The target is a bacterial DUF2442 domain-containing protein.

Target sequence: MEKLGPRVCVRIVSPSSGFKVKVEFDNGSKKEIDLEPYLHGPVFEPIRDNPALFRAMKIEGGTIAWPNGADIDPDVLYYGLKPARMEHSESARL

Starting nanobody sequence: EVQLVESGGGLVQPGGSLTLSCAASGFTISDYFMAWYRQAPGKKRELVAGIHDEKNIYYADSVKGRFTISRDNAKNSVYLQMNSLRAEDTAVYYCAAFGLMEEIRPNSDYWGQGTLVTVSS

Predicted structure:
């Protein structure tokens, strides 16, 4: 099975409104991404609940990371992959 | 030139207290999320506490109720009051600054050199 194309890295992040960010990748691609769907679970709860912690994001390992060690896979950001909870929300009702 | 200089580390008995200080120069701390990290031998560096202002403070669960972060904008300094110290608090403590800027690039965070805290009888 062939892999997807080369991994992309985040080069620039600019916070927008709410949990939205503008992201430039090292291949020149630019996207506005709403991070809210990804800010759930124990490591992300403080980030979701503290605006200064959310805004203190950095670029580490080619992706968005926060001071408490949370990060988001750059492929999730670039390819717009859903978080696991959203992919399984309908299954939880069955 | 940006600098963060920590001080106040030392040897203390379990149950004791220390105050760490971080003096910043080359930028104004009011525009930053200021943080204390620690790294014990053989462990990953961990966020202990962070502050932007009195309404935006973070503490790790392991230090809640024992540690208090504060800042003094007039002195461009950040403090960590550490009470009820335990052996597991032994680590090098680092001051760090994360900009709350419109554009974030790699290597935009600043770090101090660290100050050693040893909790031992």
């Amino acid at each position: 099975m062939e892999k997807l194309g080369p991994r992309v890295c985040v080069r620039i992040v600019s916070p927008s409104s709410g949990f939205k960010v503008k992201v430039e990748f090292d291949n020149g691609s630019k996207k506005e991404i709403d991070l809210e769907p990804y800010l759930h679970g124990p490591v992300f709860e403080p980030i979701r609940d503290n605006p200064a912690l959310f805004r203190a994001m950095k670029i580490e390992g080619g992706t968005i990371a926060w001071p408490n060690g949370a990060d988001i896979d750059p492929d999730v950001l670039y390819y717009g992959l859903k978080p696991a909870r959203m992919e399984h929300s309908e299954s939880a009702r069955l | 030139e940006v600098q963060l200089v920590e001080s106040g580390g030392g040897l203390v008995q379990p149950g004791g207290s220390l105050t760490l200080s971080c003096a910043a120069s080359g930028f104004t701390i009011s525009d930053y999320f200021m943080a204390w990290y620690r790294q014990a031998p053989g462990k990953k560096r961990e966020l202990v506490a962070g502050i932007h202002d009195e309404k935006n403070i973070y503490y790790a669960d392991s230090v809640k109720g024992r540690f208090t972060i504060s800042r003094d904008n007039a002195k461009n300094s950040v403090y960590l009051q550490m009470n009820s110290l335990r052996a597991e608090d032994t680590a090098v403590y680092y001051c760090a600054a994360f900009g709350l800027m419109e554009e974030i690039r790699p290597n935009s965070d600043y770090w101090g050199q660290g100050t050693l805290v040893t909790v031992s009888s």

All structures here are predicted, and every binding outcome is computed from them rather than measured.

Step 1. What happens when the starting nanobody takes Asn56Asp in its CDR2 loop, with Glu103Arg and Asp109Phe in CDR3?

Prediction: The modelled interaction gets much weaker, so the starting design is kept. Binder positions 56 and 103 still rest against target Ala52 and Ile12, respectively, but Phe109 cannot replace the salt bridge from Asp109 to target Lys58. Contacts from binder Phe98 to target Ala56 and binder Ile104 to target Pro15 also disappear. The broken charge pair is a plausible cause, though it is not tested alone.

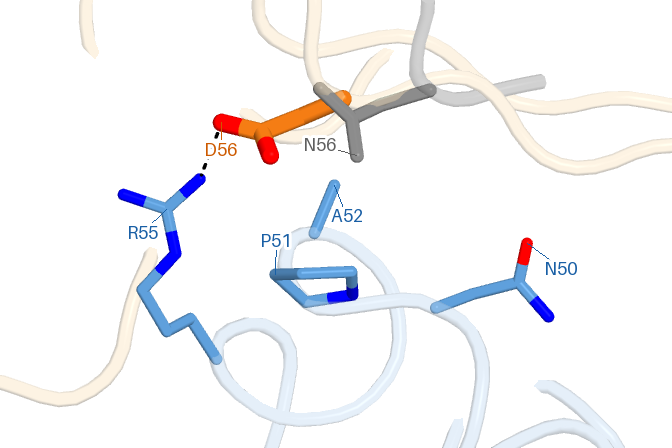
Asn56Asp, with the old side chain gray, the new one orange, and target Asn50, Pro51, Ala52 and Arg55 blue. Throughout, dashed lines are the polar contacts of just the one model drawn; only those that persist from model to model count as bonds in the text.

Step 2. How does the starting design respond to Phe33Tyr in CDR1 and Glu54Asp in CDR2?

Prediction: Predicted affinity increases, and this becomes the best design so far. Tyr33 adds a hydroxyl while its ring covers the same target residues as phenylalanine: Ala52, Leu53, Ala56 and Pro67. Neither acid at binder position 54 holds a lasting contact. An aromatic ring suits that nonpolar patch, but the unchanged contacts leave the gain unexplained.

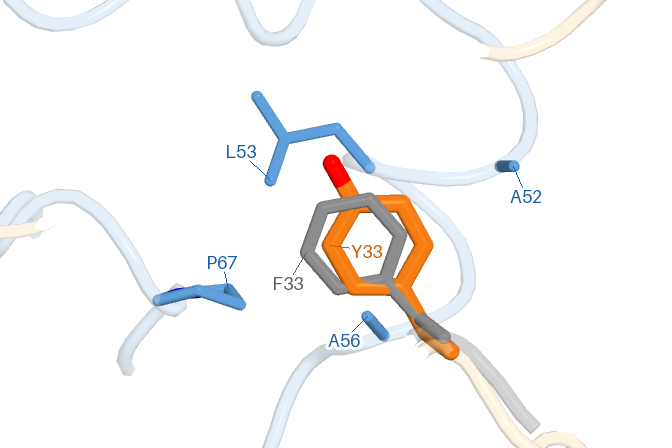
Phe33Tyr beside target Ala52, Leu53, Ala56 and Pro67.

Step 3. Building on that design, what do His52Val and Tyr58Ala in CDR2 do together with Glu103Leu in CDR3?

Prediction: They are predicted to weaken binding greatly and are dropped. Beforehand, binder His52 lies against target Ala52, Tyr58 against target Pro46, and Glu103 against target Ile12. The variant cannot be placed reliably on the target, so its contacts are unknown. Aromatic rings often stack well on proline, making the loss of Tyr58 one possible cause.

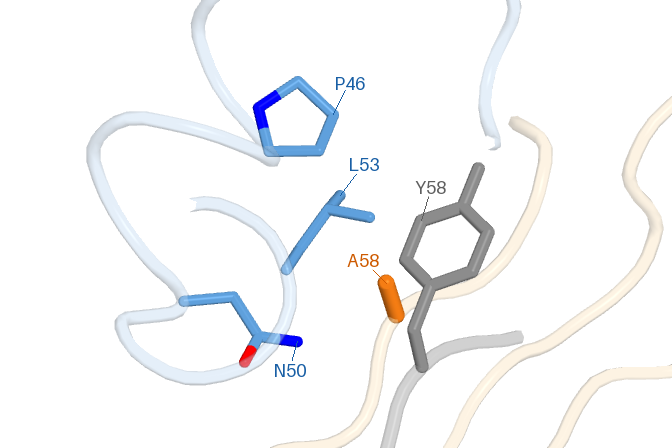
Tyr58Ala with target Pro46, Asn50 and Leu53.

Step 4. What follows from Glu103Asp and Arg105Met, both in CDR3?

Prediction: Predicted binding is weaker, and the step 2 design stays. Both positions keep touching target Ile12. The shorter Asp103 adds a hydrogen bond to target Ser14, and Met105 removes a positive charge that sat near target Arg11. Both effects look helpful on paper, so the contacts do not account for the decline.

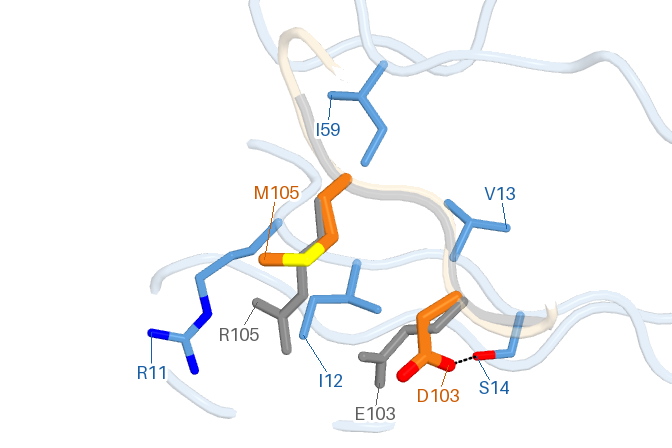
Glu103Asp and Arg105Met near target Arg11, Ile12, Val13, Ser14 and Ile59.

Step 5. How does pairing Asn56Phe in CDR2 with Leu100Gln in CDR3 turn out?

Prediction: This variant is expected to be a weaker binder and is set aside. Phe56 keeps the contact with target Ala52 and reaches target Pro51. Leu100 had leaned on target Arg55 and Ala56, with a backbone hydrogen bond to the former. Gln100 still touches Arg55, but trades that bond and the Ala56 contact for a hydrogen bond to the target's Ala52 backbone. A polar amide may be a poor substitute for leucine's nonpolar surface, although either change could be responsible.

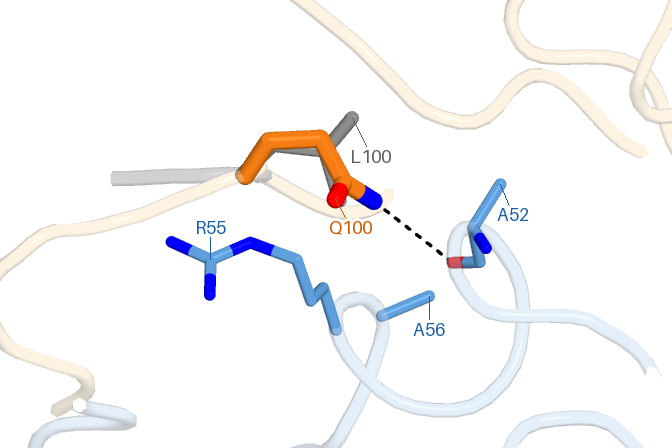
Leu100Gln alongside target Ala52, Arg55 and Ala56.

Step 6. What is the effect of Phe98Tyr and Asn107Asp in CDR3?

Prediction: Predicted affinity is essentially unchanged, and neither change is adopted. Tyr98 meets target Ala56, Lys58 and Pro67 just as phenylalanine does, suggesting there is room for the hydroxyl. Binder position 107 has no consistent partner on the target as either amide or acid.

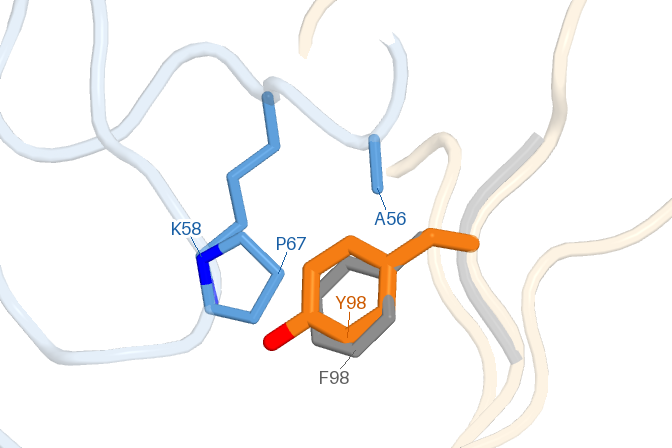
Phe98Tyr next to target Ala56, Lys58 and Pro67.

Step 7. What if CDR3 receives Gly99Arg and Met101Gly?

Prediction: The modelled interaction gets stronger, and both changes join the best design so far. Binder position 99 only grazes target Arg55, before and after. Met101 brushes target Pro15 and Arg55, whereas Gly101 brushes just Pro15. Such faint contacts offer no explanation. Moving the flexible glycine along the loop might let it settle more comfortably, but that is conjecture.

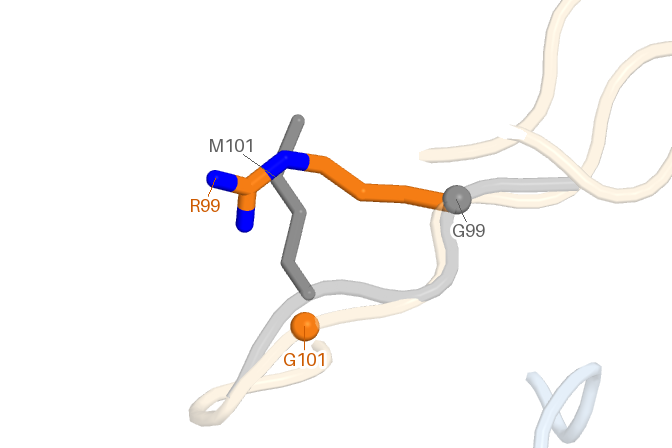
Met101Gly and Gly99Arg, with no target residue near enough to be drawn.

Step 8. On this new background, how do the CDR3 changes Phe98Met and Arg105Met fare?

Prediction: Predicted affinity decreases, so both are discarded. Phe98 sits against target Lys58 and Pro67, while Met98 retains only Pro67. Met105 again keeps target Ile12 and removes the like charge beside target Arg11. A flexible chain may cover the site at position 98 less well than a flat ring, but Arg105Met also appears in the step 4 decline and could contribute.

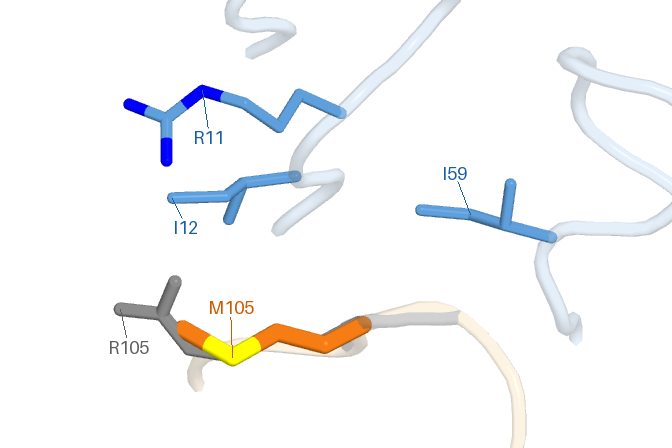
Arg105Met among target Arg11, Ile12 and Ile59.

Step 9. What comes of changing two CDR3 neighbors, Glu103Ser and Ile104Trp?

Prediction: Predicted binding is far weaker, and the step 7 design stands. Binder Ile104 forms a backbone-to-backbone hydrogen bond with Val13, in a target strand, and nestles among target Val13, Met57 and Lys58. Trp104 loses all of this and lies on target Ile12, which position 103, now serine, only skims.

The disruption spreads along the loop: binder Glu102 loses its backbone bond to target Ser14, and binder Arg105 and Pro106 leave target Ile12 and Ile59. The bulky indole probably fails to fit and pushes the loop off the strand.

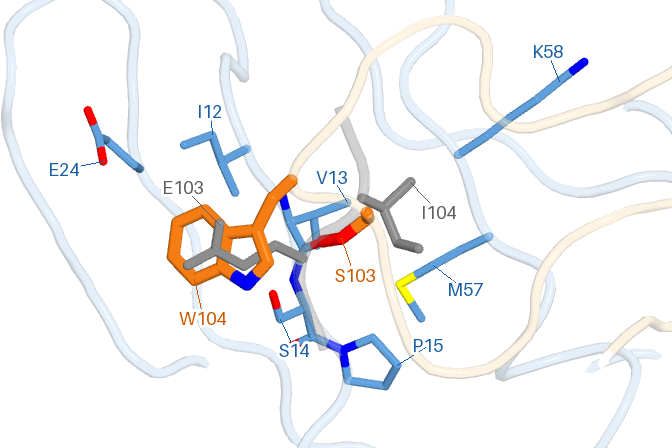
Ile104Trp and Glu103Ser with target residues including Ile12, Val13, Ser14, Met57 and Lys58.

Step 10. Where does Tyr33Phe in CDR1, combined with Phe98Met in CDR3, leave the design?

Prediction: The pair is predicted to weaken binding and is not kept. Phe33 preserves tyrosine's contacts with target Ala52, Leu53 and Ala56 and adds Pro67. Met98, however, makes only glancing contact with target Ala56, Lys58 and Pro67, where phenylalanine rested on the latter two. This again suggests that the ring at 98 is useful, without separating its loss from that of the hydroxyl at 33.

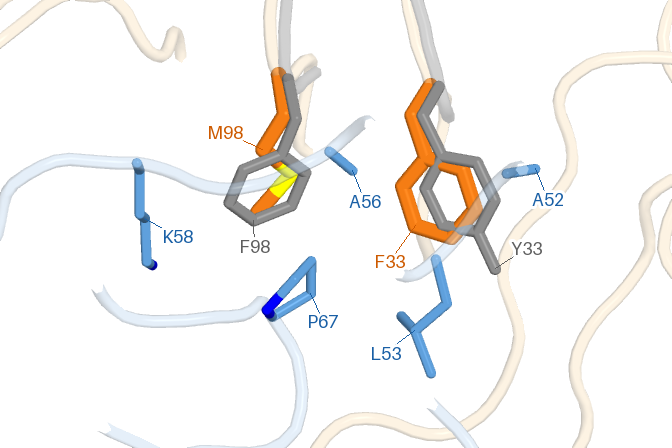
Tyr33Phe and Phe98Met beside target Ala52, Leu53, Ala56, Lys58 and Pro67.

Step 11. What about Phe98Val with Arg105His in CDR3?

Prediction: The modelled interaction gets weaker, leaving the best design so far unchanged. The small, branched Val98 touches target Ala56 instead of Lys58 and Pro67. His105 stays on target Ile12, without arginine's like charge near target Arg11. Valine's shorter reach may be the cost, and any relief of repulsion is not enough to yield a net gain.

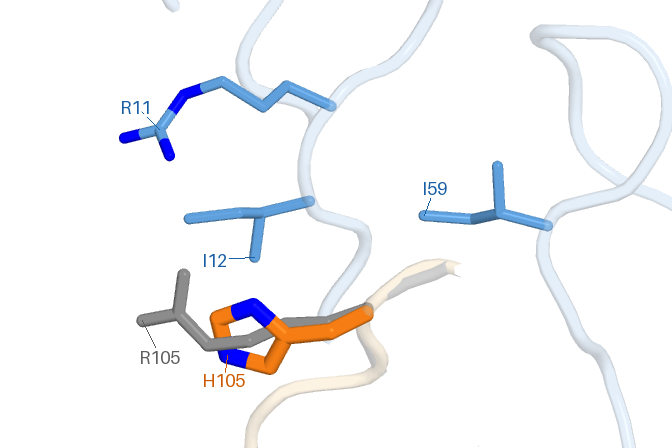
Arg105His near target Arg11, Ile12 and Ile59.

Step 12. How do His52Asp in CDR2 and Glu103Met and Arg105Trp in CDR3 act together?

Prediction: Predicted affinity decreases sharply, and none is retained. Binder Asp52 stays against target Ala52 and gains a salt bridge to target Arg55, while Met103 keeps target Ile12. Trp105 leaves Ile12 and only brushes target Arg11 and Ile59. Elsewhere, binder Tyr33 gains target Pro67 and binder Asn56 loses target Ala52. The lost packing may outweigh the gains, so a new salt bridge is no guarantee of improvement.

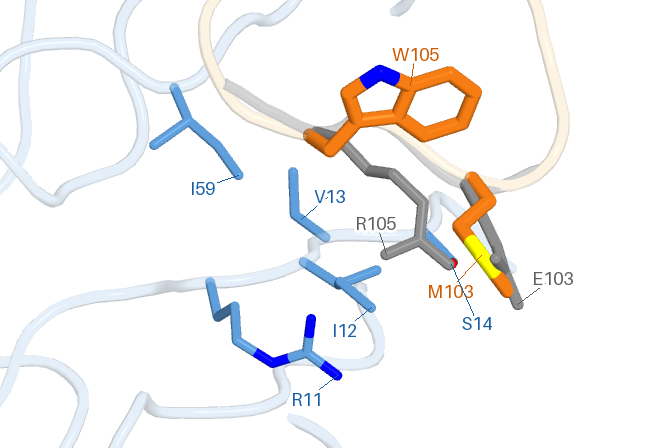
Glu103Met and Arg105Trp with target Arg11, Ile12, Val13, Ser14 and Ile59.

Step 13. What results when Tyr33Phe in CDR1 accompanies Phe98Trp in CDR3?

Prediction: The variant is expected to be a weaker binder than the step 7 design, which remains in place. Phe33 again adds target Pro67. The larger Trp98 keeps target Lys58 and Pro67 and extends to Ala56, Met57 and Trp66, while binder Ile104 loses target Met57. These broader contacts do not explain the decline, which could reflect crowding by the indole or the missing hydroxyl at 33.

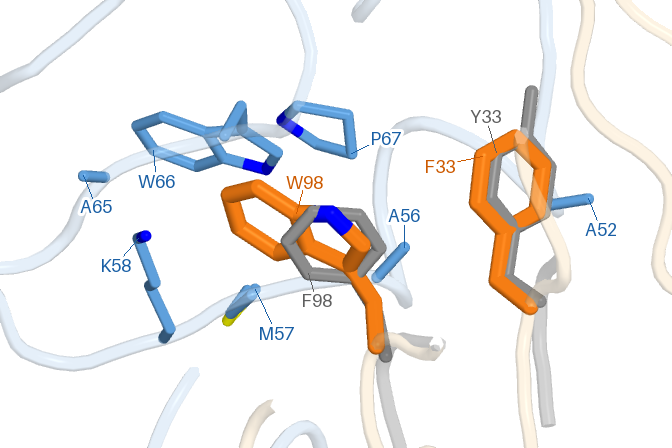
Phe98Trp and Tyr33Phe amid target Ala52, Ala56, Met57, Lys58, Ala65, Trp66 and Pro67.

Step 14. What do Glu102Ala, Arg105Ser and Asp109Arg, all at charged CDR3 positions, bring about?

Prediction: Predicted binding is much weaker, and the changes are rejected. In the best design so far, Glu102 bonds through its backbone to target Ser14, Arg105 lies on target Ile12, and Asp109 pairs with target Lys58. No trustworthy arrangement emerges for the variant. Arginine at 109 would turn attraction to Lys58 into repulsion, a likely contributor given step 1, though not an isolated one.

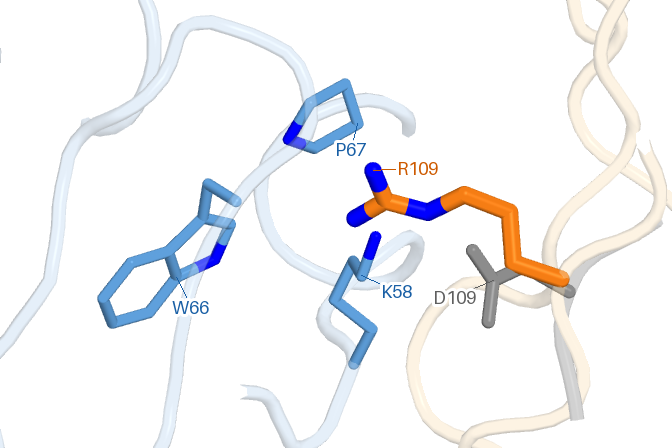
Asp109Arg, with the variant overlaid on the earlier design's pose, beside target Lys58, Trp66 and Pro67.

Step 15. How does the nanobody do with Tyr58Asn in CDR2 and Glu102Ser in CDR3?

Prediction: These changes are predicted to weaken binding and are left behind. Binder Tyr58 rests on target Pro46 and Leu53. Asn58 keeps Leu53 and touches and hydrogen-bonds to target Asn50, but gives up Pro46. Ser102 preserves the backbone bond to target Ser14, and binder Tyr33 picks up target Pro67. As in step 3, removing the ring from the proline is a reasonable suspect.

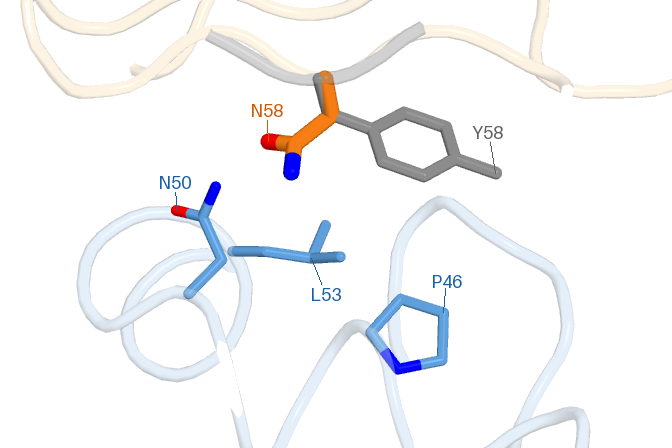
Tyr58Asn alongside target Pro46, Asn50 and Leu53.

Step 16. What happens with aromatic side chains in CDR3, through Leu100Tyr and Ile104Phe?

Prediction: The modelled interaction gets far weaker, so neither is carried forward. Tyr100 keeps target Arg55 but exchanges Ala56 for Ala52. Phe104 holds the backbone bond to target Val13 and contacts with Val13 and Met57, while swapping Lys58 for Pro15. These modest shifts hardly explain so large a drop, though rigid rings may fit here less well than branched aliphatic chains.

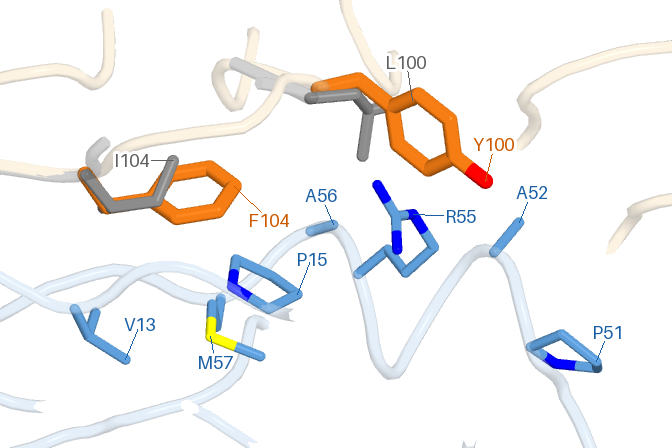
Ile104Phe and Leu100Tyr with target Val13, Pro15, Pro51, Ala52, Arg55, Ala56 and Met57.

Step 17. What is the effect of His52Gly and Asn56Tyr in CDR2, together with Glu103Gly in CDR3?

Prediction: Predicted binding is stronger than for the step 7 design, and all three changes are kept. Binder Gly52 now only skims target Ala52, and Tyr56 lies on target Asn50 and Pro51 instead of Ala52. Nearby, binder Asp53 gains a salt bridge to target Arg55, and binder Asp54 a hydrogen bond to the target's Ala52 backbone.

Gly103 gives up target Ile12 and takes over the backbone bond to target Ser14 from binder Glu102, while binder Ile104 loses target Met57 and Lys58. The glycines may let both loops resettle, but no single change can be credited.

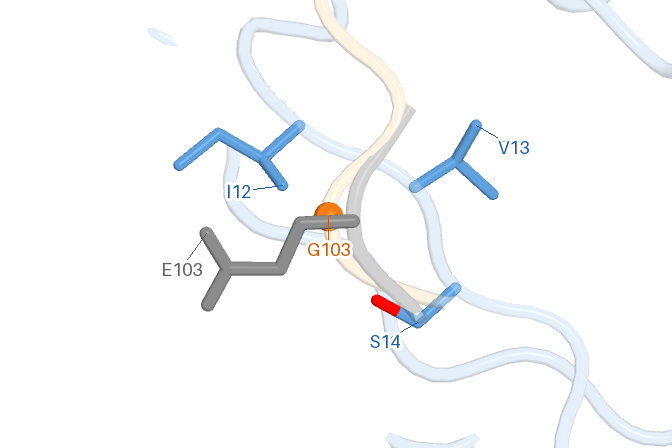
Glu103Gly next to target Ile12, Val13 and Ser14.

The step 17 design is the best overall and is expected to be a much stronger binder than the start. It carries Phe33Tyr, His52Gly, Glu54Asp, Asn56Tyr, Gly99Arg, Met101Gly and Glu103Gly.

Final sequence: EVQLVESGGGLVQPGGSLTLSCAASGFTISDYYMAWYRQAPGKKRELVAGIGDDKYIYYADSVKGRFTISRDNAKNSVYLQMNSLRAEDTAVYYCAAFRLGEGIRPNSDYWGQGTLVTVSS

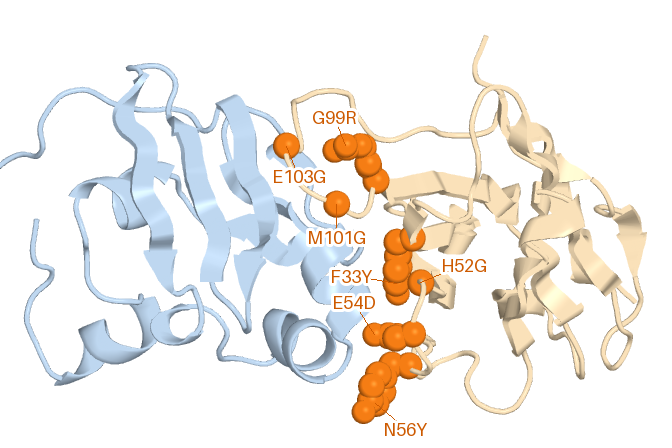
The whole final complex, with the target pale blue, the binder pale orange, and side chains that differ from the start as orange spheres.

Against this target, the predictions favor aromatic rings over its small nonpolar residues and prolines: binder Tyr33 on target Ala52, Leu53 and Ala56, Tyr56 on target Pro51, and Tyr58 on target Pro46. Phenylalanine or tyrosine at 98 covers target Pro67, which binder framework residues Tyr37 and Leu47 also hold.

In CDR3, they favor aliphatic Leu100 against target Arg55 and Ala56, Ile104 with its backbone paired to target Val13, Arg105 on target Ile12, and Pro106 on target Ile59. Binder Asp53 and Asp109 supply acids for target Arg55 and Lys58, and glycines at binder positions 52, 101 and 103 accompany the gains.

Since every change comes in a group, the warnings are inferences. The predictions argue against losing the acid at 109, putting an aromatic ring at 104, stripping the ring from 58, using methionine, valine or tryptophan at 98, or replacing Arg105 merely because a like charge sits nearby.